# Mutating a minibinder against a Chitinibacteraceae protein

Our target was a carboxypeptidase regulatory-like domain-containing protein from Chitinibacteraceae.

Target sequence, possibly a single domain: MSKRKQILAGSLLALSLLGTHAWADDMATMQPQTTANGAEYVSGGVGDEEMSQLKSVEKDYNMRLLFTGRDGEYQSGVKVQVTDAKGNVALDTTTSGPYLLAKLPAGRYKVNAQLDDNAQTRTTVVNERGAKEVHFTW

Starting binder: GLPEREVDQLVIRIRTPGKPERLIAIFYEELTVEDTEDEVLFTVRYPSGKWRDRRFRKGPDRTIEYPTQLVKVQ

The predicted pose of the binder on its target:
Amino acid sequence: MSKRKQILAGSLLALSLLGTHAWADDMATMQPQTTANGAEYVSGGVGDEEMSQLKSVEKDYNMRLLFTGRDGEYQSGVKVQVTDAKGNVALDTTTSGPYLLAKLPAGRYKVNAQLDDNAQTRTTVVNERGAKEVHFTW
Amino acid sequence: GLPEREVDQLVIRIRTPGKPERLIAIFYEELTVEDTEDEVLFTVRYPSGKWRDRRFRKGPDRTIEYPTQLVKVQ
């Protein structure tokens, strides 16, 4: 009966350290997304860490949208629908920060942005490389 | 391109069940807050020098969150 090693595995309980970063703890980390049609996008830019992350990837996107209030306040929760020249929806999302970066096929698009009950529509041209910033203000 | 640096910012989170949360970031030089049962009132001096009251109503289905001040500890 050679058979068995008895190994007692002790559980290690990690002690939690109390943090004091309450206002930052619930901030979502930006996550790039892909639509069913393969369009890539990301939204964010609240706080320095999110802005640094956007800067590190901004060259991968050819549409850049900025959403602010009249006094320059960053806004999120903007419902954004981007439609191509044929009327097809290329992107339909709600922003998690003041910026929305997207990678779309080159062409002309309409961007509908709604914050609360106020919607705006802008037409913009997307090129294969490089992004022109489109700024929406409420 | 994207901005290089931000000054101090106040991040306000508005949560309404059934709706996406809304974040507002206010860049300020001076700020006071009055937080009452019915609302949160921020009195803000913007970097432009302009003063504005920013009033956020509370409700049974609407919460207004903003960071507690770490400044008191540091």

Every structure here, like every gain or loss in binding, was a computational prediction that no experiment confirmed.

1. We began with Leu23Asn/Phe27Met, both in the binder's second strand. Leu23 lay against target Val46 and formed backbone hydrogen bonds with target Ser76, while Phe27 rested on target Tyr74. The candidate ranked far worse than the starting design, which remained the incumbent. No reliable complex emerged. Lost hydrophobic packing was a plausible cause, though neither mutation was tested alone.

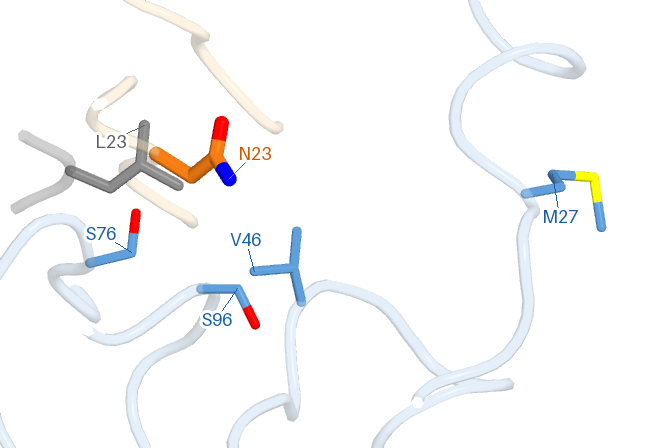
Leu23Asn near target Met27, Val46, Ser76 and Ser96, with the old side chain gray, the new one orange and target residues blue. In every panel, a dashed line is a polar contact in that particular model; only those that persist from model to model count as bonds in the text.

2. Next came Leu2Arg/Lys50Gln/Leu70Arg. Leu2, in a loop, nestled among target Met51, Leu54, Lys55, Glu58 and Tyr99. Lys50 in strand 5 formed a salt bridge with target Asp71, and Leu70 in strand 6 had no regular partner. This candidate was predicted to bind more tightly and became the incumbent. The binder shifted: Arg2 and Pro3 let go of the target, while Gln50 and Arg70 only grazed it. In exchange, Ile24 met target Gln75, Ala25 met target Val46, and Lys72 gained a backbone hydrogen bond with target Asp48. Closer seating of the strands may have outweighed the losses.

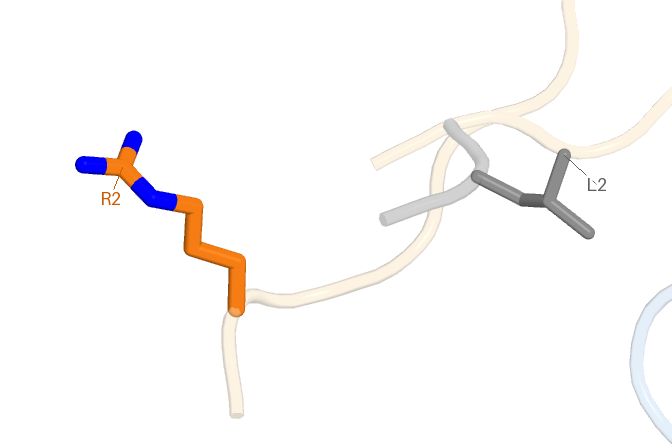
Leu2Arg, with the old binder overlaid on the new pose and no target residue near enough to draw.

3. Leu23Pro changed the residue whose backbone paired with target Ser76. It was predicted to diminish binding sharply, and the binder could not be placed with confidence. Proline has no amide hydrogen to donate and fits strands poorly, so it probably broke that pairing.

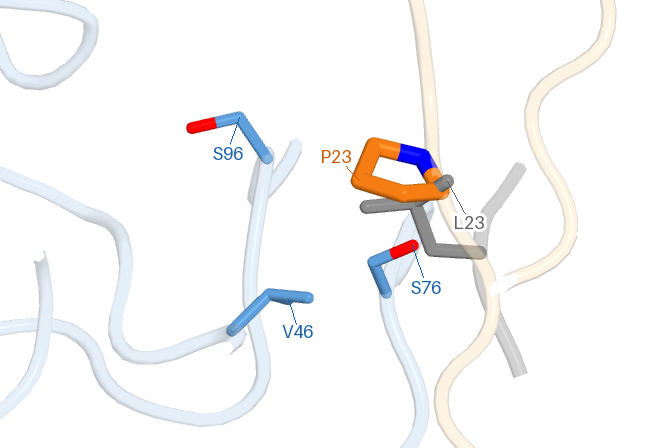
Leu23Pro beside target Val46, Ser76 and Ser96.

4. Ala25Glu/Arg52Lys/Lys72His spanned strands 2, 5 and 6. Ala25 sat against target Val46 and Tyr74, pairing with the latter's backbone. Arg52 bridged to target Asp71, and Lys72 held target Asp48. The candidate ranked far lower, with no dependable binding mode. Both basic positions stayed polar, so a carboxylate forced against a hydrophobic patch was the likeliest suspect.

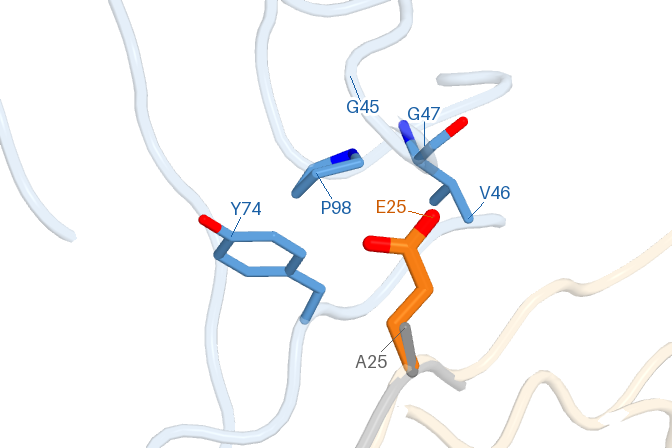
Ala25Glu on the earlier pose, near target Val46, Tyr74 and Pro98.

5. Gln9Met/Ala25Leu/Gln69Tyr replaced that same alanine and two glutamines, in strands 1 and 6, that brushed target Val46 and Gly47. The result was expected to be a much weaker binder. It found no convincing position, perhaps because the new side chains crowded one small patch.

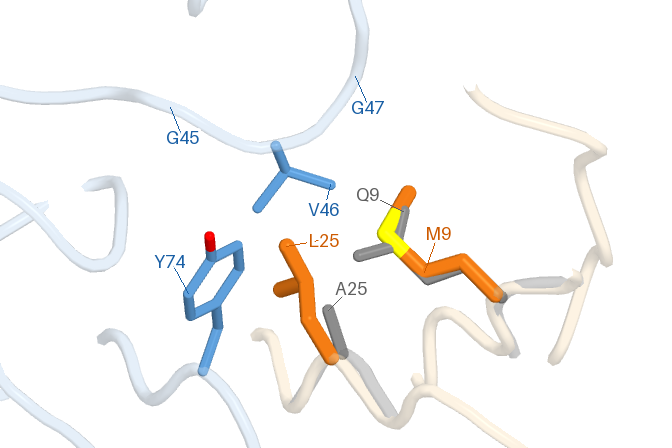
Ala25Leu and Gln9Met on the earlier pose, around target Val46, Gly47 and Tyr74.

6. Arg22Lys/Ala25Val paired another change at the alanine with one earlier in strand 2. Arg22 hydrogen-bonded to target Gln75, leaned on target Leu115 and bridged to target Asp116. This pair ranked far worse. Lys22 kept only the salt bridge, Val25 kept alanine's contacts, and Tyr46 and Lys72 lost packing against the target. Lysine may have lacked arginine's reach and hydrogen-bonding capacity, or valine's branch may have strained the fit.

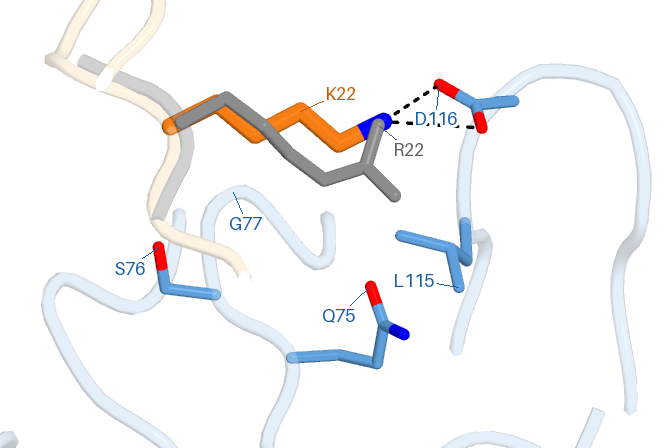
Arg22Lys with target Gln75, Leu115 and Asp116.

7. Gln9Val/Ala25Pro/Arg54Phe altered the lightly engaged Gln9, the alanine paired with target Tyr74, and a strand 5 arginine bridged to target Glu73. It was predicted to bind far more weakly and gave no trustworthy complex. Proline would have removed a backbone hydrogen-bond donor and phenylalanine a complementary charge, and either could have mattered.

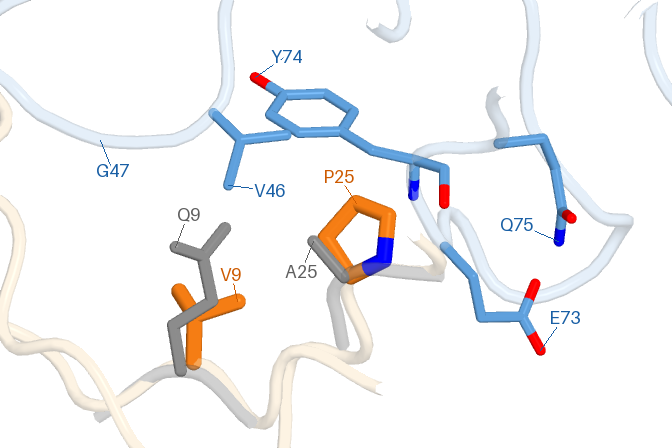
Ala25Pro and Gln9Val on the earlier pose, near target Val46, Glu73 and Tyr74.

8. Ile14Val trimmed a strand 1 residue with no lasting target contact. It ranked about the same, and the incumbent stayed. Although the binder moved, Val14 also found no partner, which probably explained the indifference.

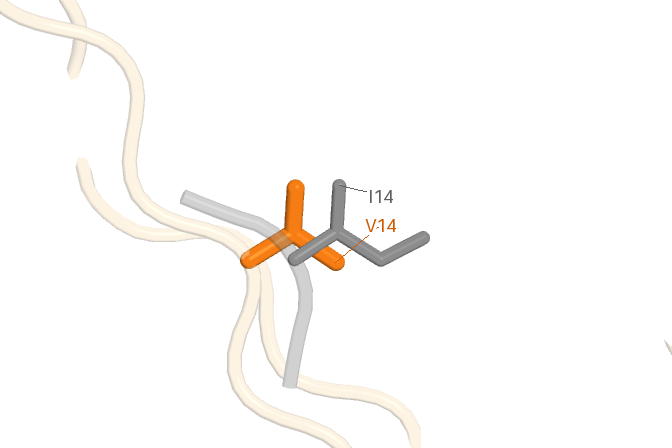
Ile14Val, with no target residue close enough to show.

9. Leu23Glu/Lys72Arg changed the residues hydrogen-bonded to target Ser76 and Asp48, respectively. The candidate ranked much lower. Yet those backbone bonds survived in a shifted complex, and Arg72 even added a salt bridge to target Asp48. The contacts did not explain the decline, though partly burying glutamate's charge may have been costly.

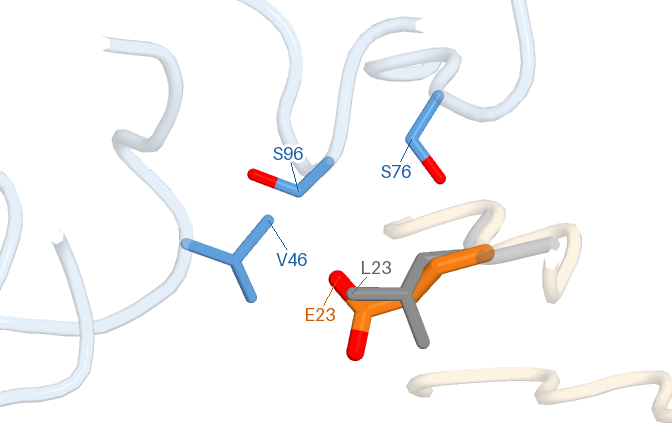
Leu23Glu beside target Val46, Ser76 and Ser96.

10. Ala25Ile changed only the residue tucked against target Val46 and Tyr74. That alone was predicted to diminish binding greatly, leaving no well-defined complex. The space beside the paired backbones apparently suited a methyl group much better than a bulky, branched side chain.

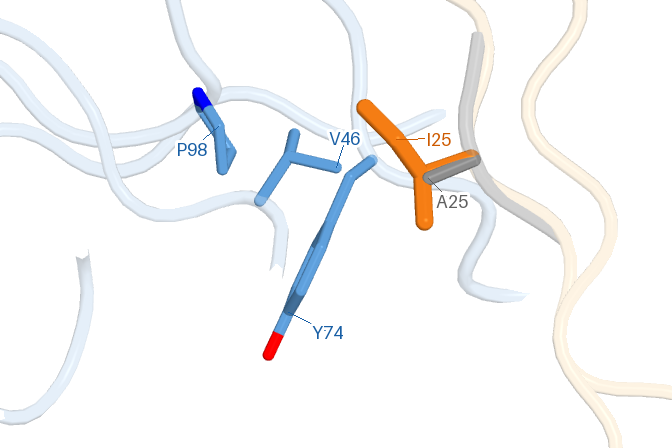
Ala25Ile on the earlier pose, among target Val46, Tyr74 and Pro98.

11. Arg54Lys exchanged the arginine that lay against target Glu73 and paired with its charge. The ranking was essentially unchanged, and the mutation was not kept. Lys54 bridged to both target Asp71 and Glu73, but Tyr46 in strand 4 lost its hydrogen bond and packing with the latter. Gain and loss may have cancelled.

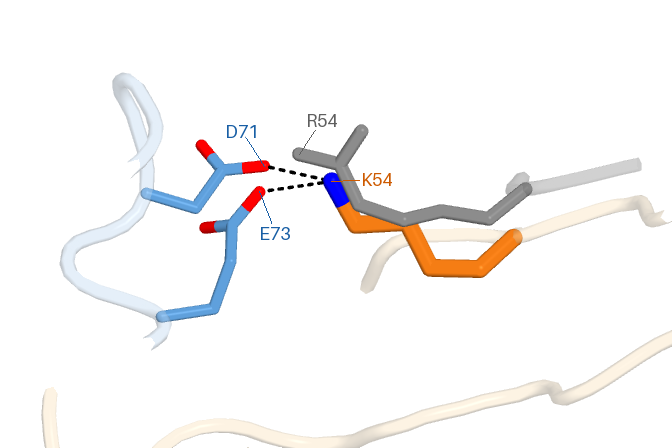
Arg54Lys with target Asp71 and Glu73.

12. Arg22Lys/Leu23Tyr/Arg52Leu replaced the arginines bridged to target Asp116 and Asp71, along with the leucine at target Ser76. This candidate was expected to be a far weaker binder, and its placement was uncertain. A lost charge, added bulk and a shorter basic side chain could all have contributed.

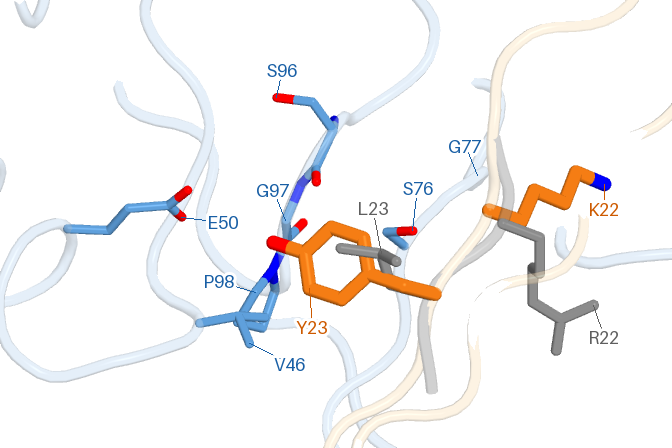
Arg22Lys and Leu23Tyr on the earlier pose, near target Val46, Ser76 and Ser96.

13. Ala25Leu/Gln69Leu revisited the alanine at target Val46 and Tyr74 and the glutamine skimming target Val46 and Gly47. It ranked worse, though less severely than the other Ala25 candidates. Both leucines retained the old contacts, but the binder shifted, and packing was lost between Val11 and target Val46 and between Tyr46 and target Glu73. Making room for Leu25 may have loosened the surrounding interface.

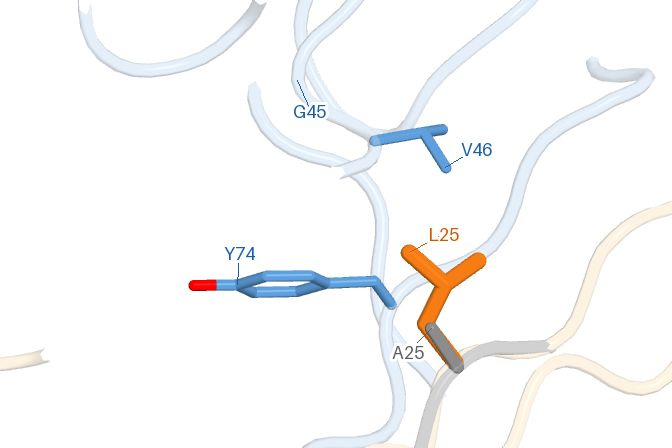
Ala25Leu near target Gly45, Val46 and Tyr74, with the old binder overlaid on the new pose.

14. Glu21Arg/Ala25Pro/Arg52Asp involved a loop glutamate that grazed target Ser76 and Gly77, the alanine paired with target Tyr74, and the arginine at target Asp71. It was predicted to bind much more weakly. No credible arrangement appeared; proline likely disrupted strand pairing, and Asp52 would have faced a like charge.

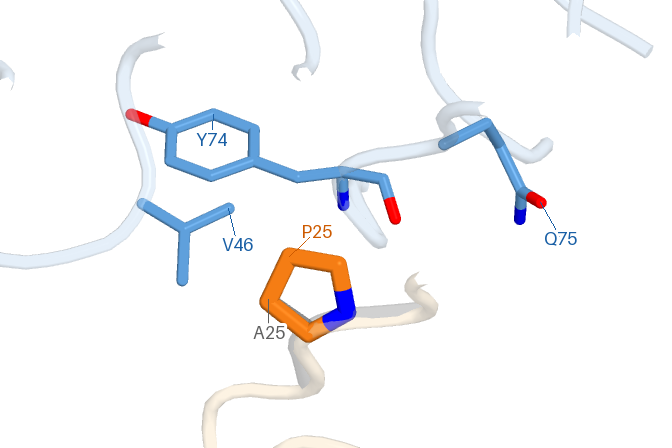
Ala25Pro on the earlier pose, beside target Val46, Tyr74 and Gln75.

15. Pro67Tyr changed a strand 6 residue that had no consistent target contact in the incumbent. It was predicted to boost binding and was carried forward. The binder repositioned, with Tyr67 only brushing target Gly19 and Val46. Such light contact explained little, but removing proline may have made the strand more regular.

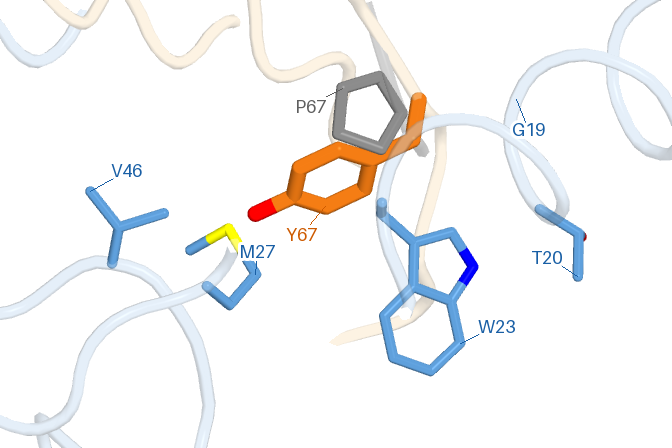
Pro67Tyr near target Gly19, Trp23 and Val46, with the old binder overlaid on the new pose.

16. Asp35Val/Gln50Lys altered residues in strands 3 and 5, neither steadily touching the target. The candidate ranked higher and became the incumbent. In a shifted complex, the restored Lys50 bridged to target Asp71, Arg13 gained a bridge to target Asp25, and Val35 lightly met target Lys3. Better charge matching was a reasonable explanation, although the two mutations were not separated.

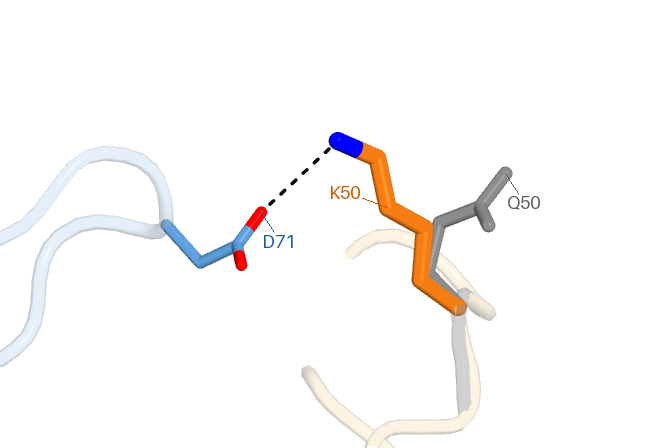
Gln50Lys beside target Asp71, with the old binder overlaid on the new pose.

That candidate was the best overall. It carried Leu2Arg/Asp35Val/Pro67Tyr/Leu70Arg, ranked far better than the start and had a confidently predicted interface.

Final binder: GRPEREVDQLVIRIRTPGKPERLIAIFYEELTVEVTEDEVLFTVRYPSGKWRDRRFRKGPDRTIEYYTQRVKVQ

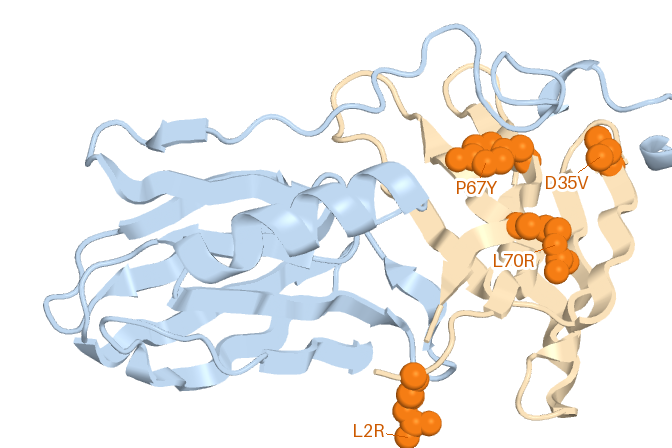
The final complex, with the target pale blue, the binder pale orange and side chains that differ from the start as orange spheres.

So what did this target want? The predictions favored a binder strand paired with target Ser76 and Tyr74 through positions 23 and 25, with leucine at the first and a small alanine at the second. Nonpolar side chains flanked this pairing, including Val11 on target Trp23 and Val46, and Phe27 on target Tyr74. Tyrosine was preferred to proline at 67, where it finally rested against target His21 and Trp23.

Around that core, the predictions favored positive charges facing the target's acids: Arg22 at target Asp116, Lys50 and Arg52 at target Asp71, and either arginine or lysine at 54 for target Glu73. Arg13 and Arg15 also bridged to target Asp25, though neither was mutated. The clearest things to avoid were proline in the pairing strand and extra bulk at 25. Other replacements of Leu23, and changes to Arg22, Arg52 or Lys72, were also disfavored, but were only ever tested alongside other mutations.